# A helical minibinder on a Saprospiraceae NTPase

The binder covers a patch of this NTPase, from a Saprospiraceae bacterium, where one face of a helix runs beside a stretch of strands and loops. Leucine, valine and methionine side chains line the patch, with polar and charged groups among and around them. The 83-residue binder meets it with its first two helices.

Target: MAIYVLTGEIGSGKTTALFNEIKGQINIGGFLSPVKNQIRQFYFIRNGLYMPMEQLGEHYNTDLVVGKYIFDSKAFNLAKVQFALDWDSSLDLLVLDEFGPLEFKNQGLLPELNPYLKAAQENTKQNMLIVVRNTLMESFAKLYAVNQIIYKEDVSDFFRKVLG

Starting binder: SEEEERRRQAALKVELDALAFKVFKKFLKAHSLGKVDKKLKEKMQRFIDKFAQLEQGLLEGMVEKVLEMAKELNKEIDERLNQ

Predicted starting complex, target first:
Amino acid sequence: MAIYVLTGEIGSGKTTALFNEIKGQINIGGFLSPVKNQIRQFYFIRNGLYMPMEQLGEHYNTDLVVGKYIFDSKAFNLAKVQFALDWDSSLDLLVLDEFGPLEFKNQGLLPELNPYLKAAQENTKQNMLIVVRNTLMESFAKLYAVNQIIYKEDVSDFFRKVLG
Amino acid sequence: SEEEERRRQAALKVELDALAFKVFKKFLKAHSLGKVDKKLKEKMQRFIDKFAQLEQGLLEGMVEKVLEMAKELNKEIDERLNQ
């Protein structure tokens, strides 16, 4: 199949809609990025763990950009490890919530996840659903071939089709 | 002294940081192999939460206890991976 994109405005409820569809499923991998306790997390779909990916404010590092990347890099490294395991598990769907500004700067999930995105766009047997903000869709489509763009309202129908 | 205790806590934190990353990675592998039950997942989540609280400064003086949690998890996960 290919790359599918879930798009919409920031805060439009995309992550909540995804959460409602993936709960209890064993054939979906990847991760969501919910906010829990006012801190953005990776939620690993296959194992159900929450992992804080934002700096929690404890290192009294005066350079927030450097400090943020230092602490965020461990969470992103674990997300990349889990994604590789999910890819090798022949799951029906892999979800990436979200491909955003870091990834466009070749940071965060990139460059390491790029080979998987390239493989999926070439119509492999692996379906991927990638969350991309409205304002970044044109840029995303320049990097990867997108099979279909869906919106929050389409999420339930999409999951029924993919998971069969 | 207080300075000696602070230095000891800092050294323990360095040890904890290194072990936590290994434990996280081992957990992901063990789970992918179907060797993690609900109880081990809950223990792992509690460790993640405590480690995050320690990073926030909410658990002053608790580095040693959180390190012991990491050591227990590391041992349990190794046992699962060797089964």

All structures here are models, and every verdict on binding is a prediction drawn from them, not a measurement. Each round makes substitutions in the incumbent, the best binder so far.

## Round 1: F21V, I48E, E55R

Binder F21 lies against target N77 and L78, and I48 against target L49 and M51, while E55 only grazes target H59. With all three replaced, predicted affinity is severely compromised.

The binder shifts. V21 reaches target K74 instead, E48 meets the target's L49 and Y50, and R55 pairs with target D72. Losing the aromatic contact with L78 may matter, but the substitutions cannot be separated. We keep the starting design.

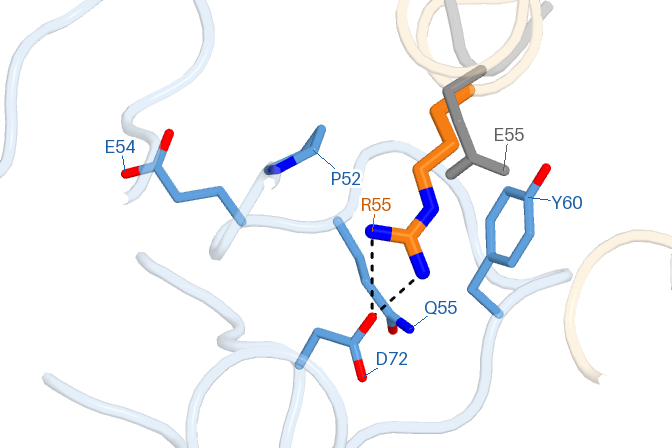
E55R near target Y60 and D72, with the old binder laid onto the new pose; the old side chain is gray, the new one orange and the target's residues blue. The close-ups each come from a single predicted structure, whose polar contacts are dashed; the text goes by what most predictions agree on, which may be fewer bonds.

## Round 2: I48E, E55N, Q56N

Binder I48 and E55 begin as before, and Q56 rests on target L56. With these substitutions, the binder's hold is expected to loosen greatly.

The model finds no reliable placement, so there are no contacts to explain the loss. The incumbent stays.

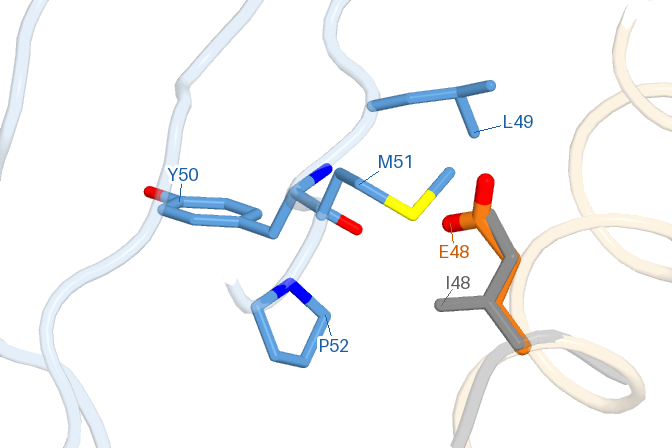
I48E laid onto the earlier design's pose, beside target L49, Y50, M51 and P52.

## Round 3: S32D

Binder S32, on the first helix, touches target L85. Aspartate here leaves predicted potency about equal to the incumbent's.

D32 forms a salt bridge with target R46. Such a pair probably gains little over leaving both charges in water, and the substitution is not kept.

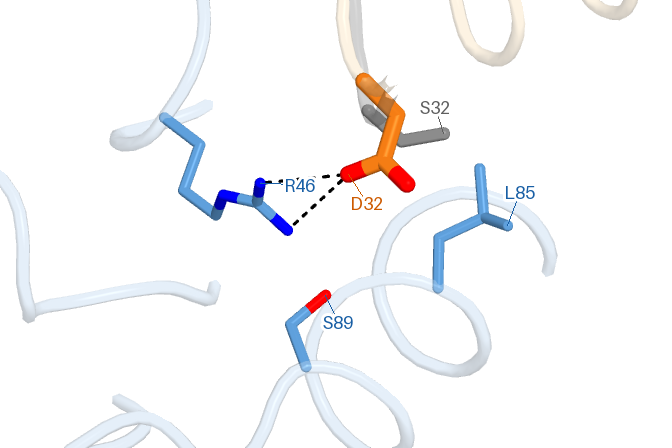
S32D with target R46, L85 and S89.

## Round 4: S32D, E55N, Q56M

S32D, at the contact with target L85, now comes with substitutions at binder E55 and Q56, which sit by target H59 and L56. Computed binding is stronger.

D32 again pairs with target R46. N55 and M56 each make a backbone hydrogen bond to target H59, and M56 leans on target Q55. Since S32D alone was neutral, the gain probably involves the end of the second helix. All three are carried forward.

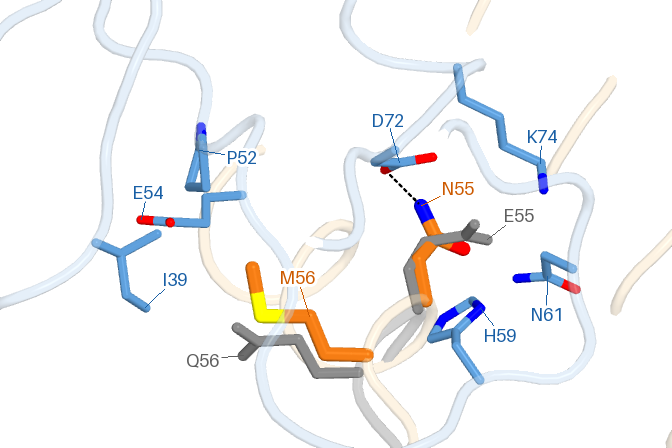
Q56M and E55N near target I39, P52, E54 and H59, with the old binder laid onto the new pose.

## Round 5: F21M, F24Y, F27A

These phenylalanines line the binder's first helix. On the target, F21 covers K74, N77 and L78; F24 covers F44, M51 and L78; and F27 covers L49. Predicted affinity drops steeply when they are replaced.

M21 touches target L78 and V81. Y24 hydrogen-bonds to target N47 and Q82 but leaves M51, and A27 makes no lasting contact. The new polar bonds seem a poor exchange for nonpolar packing, though no single substitution can be blamed. None is kept.

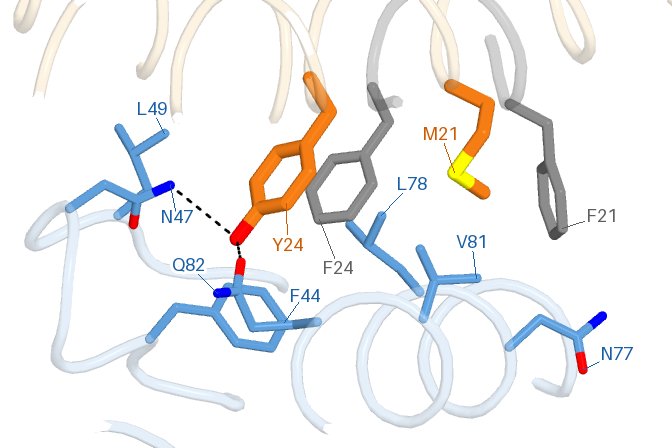
F24Y and F21M among target F44, N47, L78, V81 and Q82.

## Round 6: D17L, F27R, K41R

Binder D17 forms a salt bridge with target K74, and F27 covers target L49. K41 lies along target G48 and hydrogen-bonds to the N47 backbone. The modelled hold is far looser with this trio.

No trustworthy pose emerges. Removing an ion pair and putting charge against a leucine are both plausible costs, but neither is tested alone. The incumbent stands.

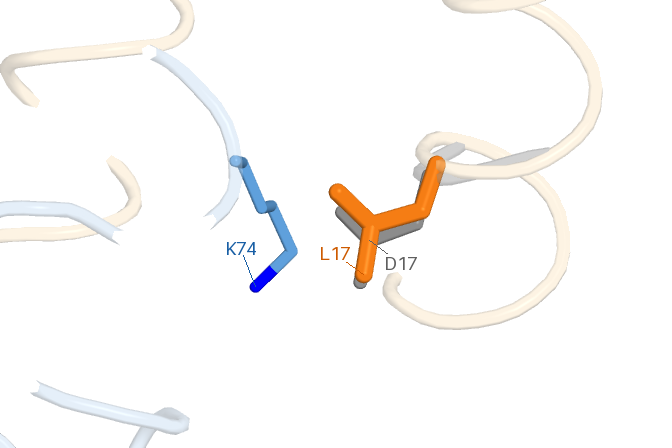
D17L laid onto the earlier design's pose, beside target K74.

## Round 7: F24L

Binder F24 sits in the middle of the patch, against target F44, M51 and L78. Leucine is predicted to make the binder more potent.

L24 keeps target M51 and L78. The pose shifts, and binder L28 now reaches target F44, L78 and V81, although D17 loses its salt bridge. A smaller, still hydrophobic side chain apparently lets the helix seat better. F24L joins the incumbent.

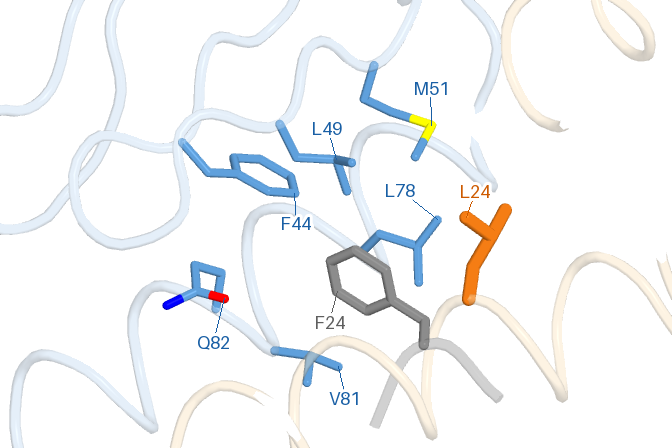
F24L with target F44, M51, L78 and V81.

## Round 8: K41Y

Binder K41, on the second helix, now runs along target G48 and hydrogen-bonds to its backbone. Predicted binding after K41Y is much weaker.

The variant cannot be placed with confidence. Perhaps a rigid ring fits badly where a flexible, positively charged chain lies against the target backbone. Lysine stays.

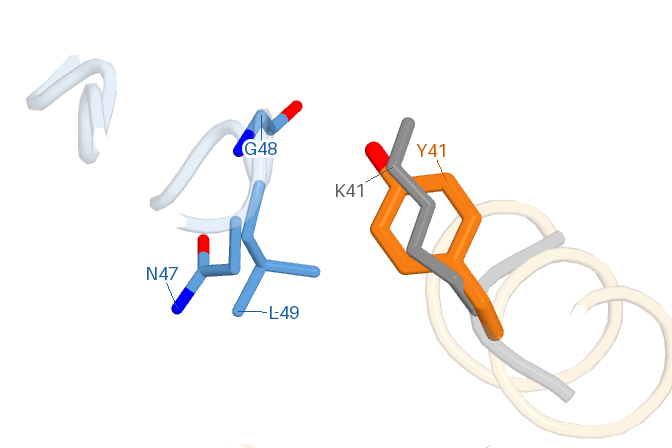
K41Y near target N47, G48 and L49.

## Round 9: L28Y, M56Q, I77V

Binder L28 nestles among target F44, L78 and V81, and M56 now touches target I39. I77, on the binder's third helix, has no persistent target contact. Computed affinity is badly compromised by this set.

Y28 turns toward target R46, Q82 and L85 and hydrogen-bonds to D86. Q56 moves to target E54 and Q55, while V77 stays clear. Leaving the hydrophobic sites is a likely cost, though the shares are unknown. The set is dropped.

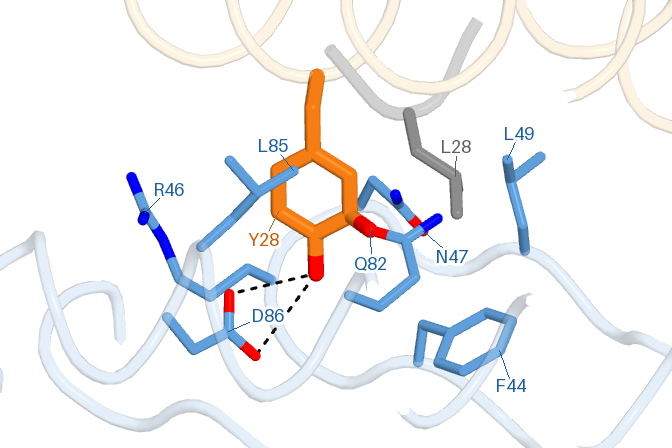
L28Y with target F44, R46, Q82, L85 and D86.

## Round 10: M56G

Binder M56 rests on target I39, at the edge of the interface. Provided glycine takes its place, the hold is expected to loosen.

G56 makes a backbone hydrogen bond with target E58, but the pose shifts, and binder L24 and L28 lose target M51 and F44, respectively. Methionine may steady this end through both packing and its preference for helices. It stays.

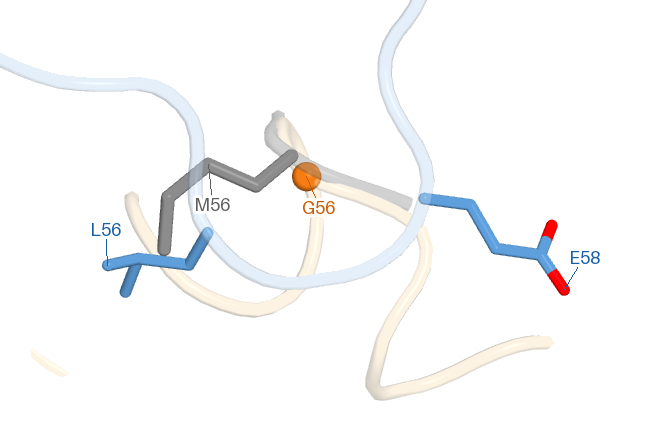
M56G near target L56 and E58, with the old binder laid onto the new pose.

## Round 11: K13I, L28I, A52R

Binder K13 and A52 only brush target Y60 and P52, respectively, while L28 sits among target F44, L78 and V81. The variant is predicted to be far less potent.

It docks differently: I13 has no stable contact, I28 meets target K80, V81 and E112, and R52 lies across target F44, L49 and M51. Either the branching at 28 or the bulk at 52 could disfavor the old pose. The incumbent remains.

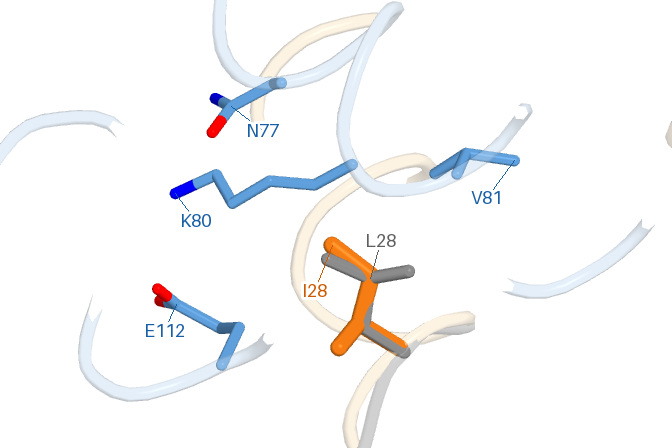
L28I near target K80, V81 and E112, with the old binder laid onto the new pose.

## Round 12: H31F, K41R, M44I

Binder H31 touches target N47, K41 bonds to the target's G48 backbone, and M44 skims target L49. Modelled binding after these substitutions is stronger.

F31 spreads over target R46 and N47, and I44 settles against target L49. R41 only brushes the target, while binder L28 adds target Q82. Better nonpolar coverage of this loop and strand is a reasonable explanation, though the credit cannot be divided. All three go forward.

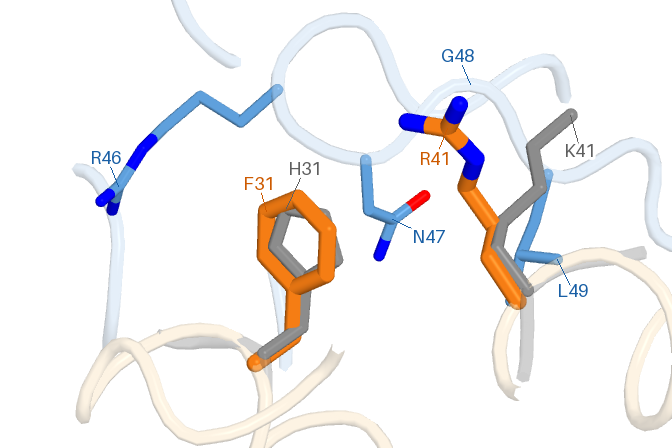
K41R and H31F with target R46, N47, G48 and L49.

## Round 13: R7A

Binder R7, early in the first helix, has no regular contact with the target. Predicted affinity with alanine is essentially unaltered.

A7 is equally out of reach, which probably explains the indifference. Arginine stays.

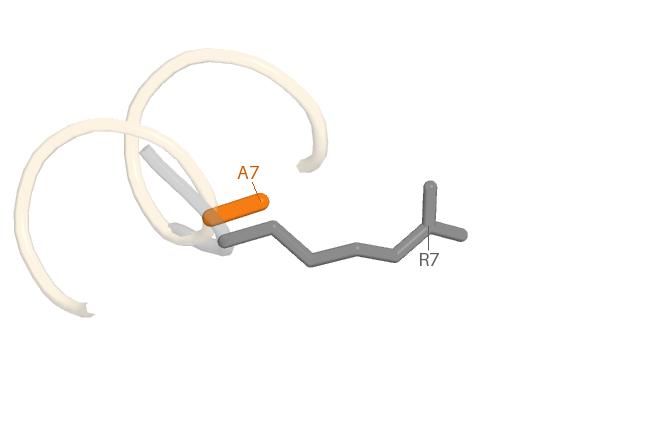
R7A, with no target residue close enough to be drawn.

## Round 14: I48E

Binder I48 lies over target L49, M51 and P52. With glutamate as the only substitution, the computed hold is about as firm as before.

E48 keeps target M51 and P52, though both it and binder I44 lose L49. Its methylenes may supply enough packing while the charge stays solvated. I48E alone therefore need not explain the losses in rounds 1 and 2, although the background differs. It is not adopted.

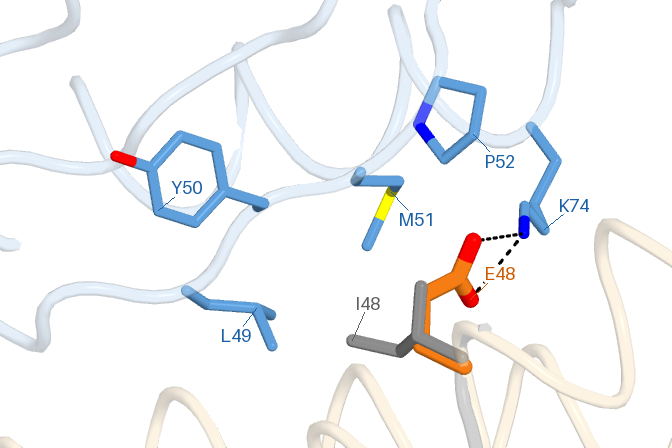
I48E with target L49, M51 and P52.

## Round 15: L28Y

Binder L28 now contacts target F44, L78, V81 and Q82. Tyrosine alone is predicted to leave the binder much less potent.

Y28 swings toward target L85 and D86, hydrogen-bonding to the latter as in round 9. It abandons target F44, L78 and V81, and binder L24 loses target M51. The ring seems too large for the leucine's niche, and the new bonds do not compensate. Leucine stays.

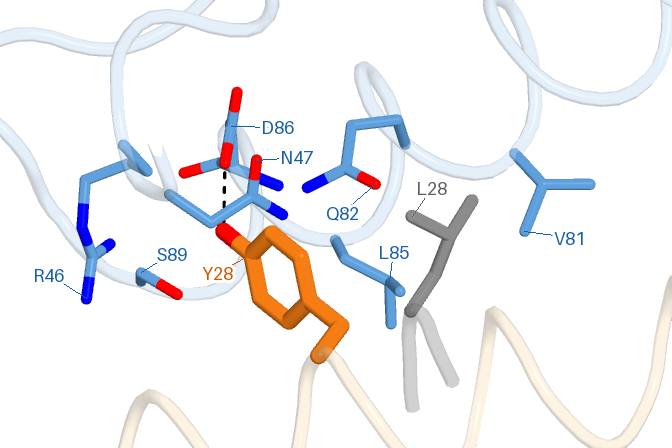
L28Y with target V81, Q82, L85 and D86.

## Round 16: L58K, E60P, E79A

Binder L58 and E60 sit in a loop and E79 on the third helix, none in sustained contact with the target. Predicted binding after their replacement is about the same.

The new residues also stay off the target. Binder R41 gains a hydrogen bond to the target's G48 backbone, without evident benefit. The incumbent is unchanged.

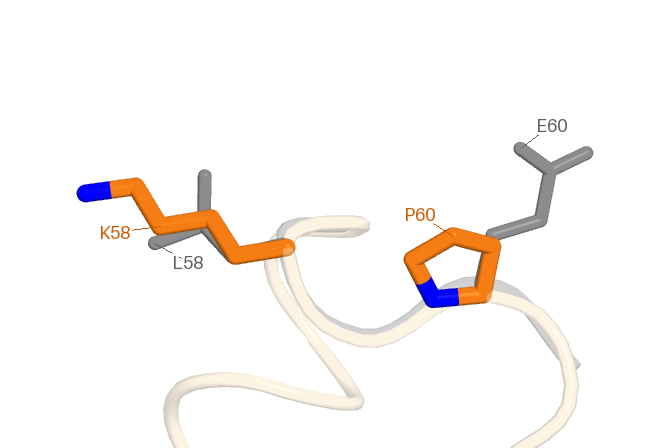
L58K and E60P, with no target residue close enough to be drawn.

## What this target wants from a binder

The best design is that of round 12, carrying F24L, H31F, S32D, K41R, M44I, E55N and Q56M. It is predicted to bind far better than the start, with a confidently modelled interface.

Final binder: SEEEERRRQAALKVELDALAFKVLKKFLKAFDLGKVDKKLREKIQRFIDKFAQLNMGLLEGMVEKVLEMAKELNKEIDERLNQ

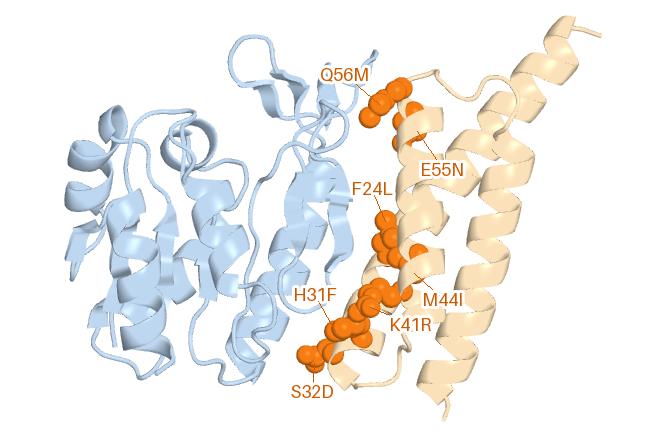
The final complex, with the target pale blue, the binder pale orange and the side chains that differ from the start as orange spheres.

The predictions favor a hydrophobic first helix with carefully sized side chains. Leucine suits binder position 24, against target M51 and L78, and position 28, among target F44, L78 and V81. The best design also has phenylalanines at 21, 27 and 31, covering target L78, L49 and the R46–N47 loop, respectively, though none was tested alone. Binder D32 pairs with target R46, but aspartate was neutral by itself.

On the second helix, the models favor lysine or arginine over tyrosine at 41, and methionine over glycine at 56, beside target I39. Binder I44, Q45 and I48 cover the target's L49–P52 strand, with Q45 bonding to the Y50 backbone and position 48 tolerating glutamate.

The predictions argue against tyrosine at 28 or 41, glycine at 56, and trading central nonpolar packing for new hydrogen bonds. Substitutions confined to positions away from the target make little predicted difference.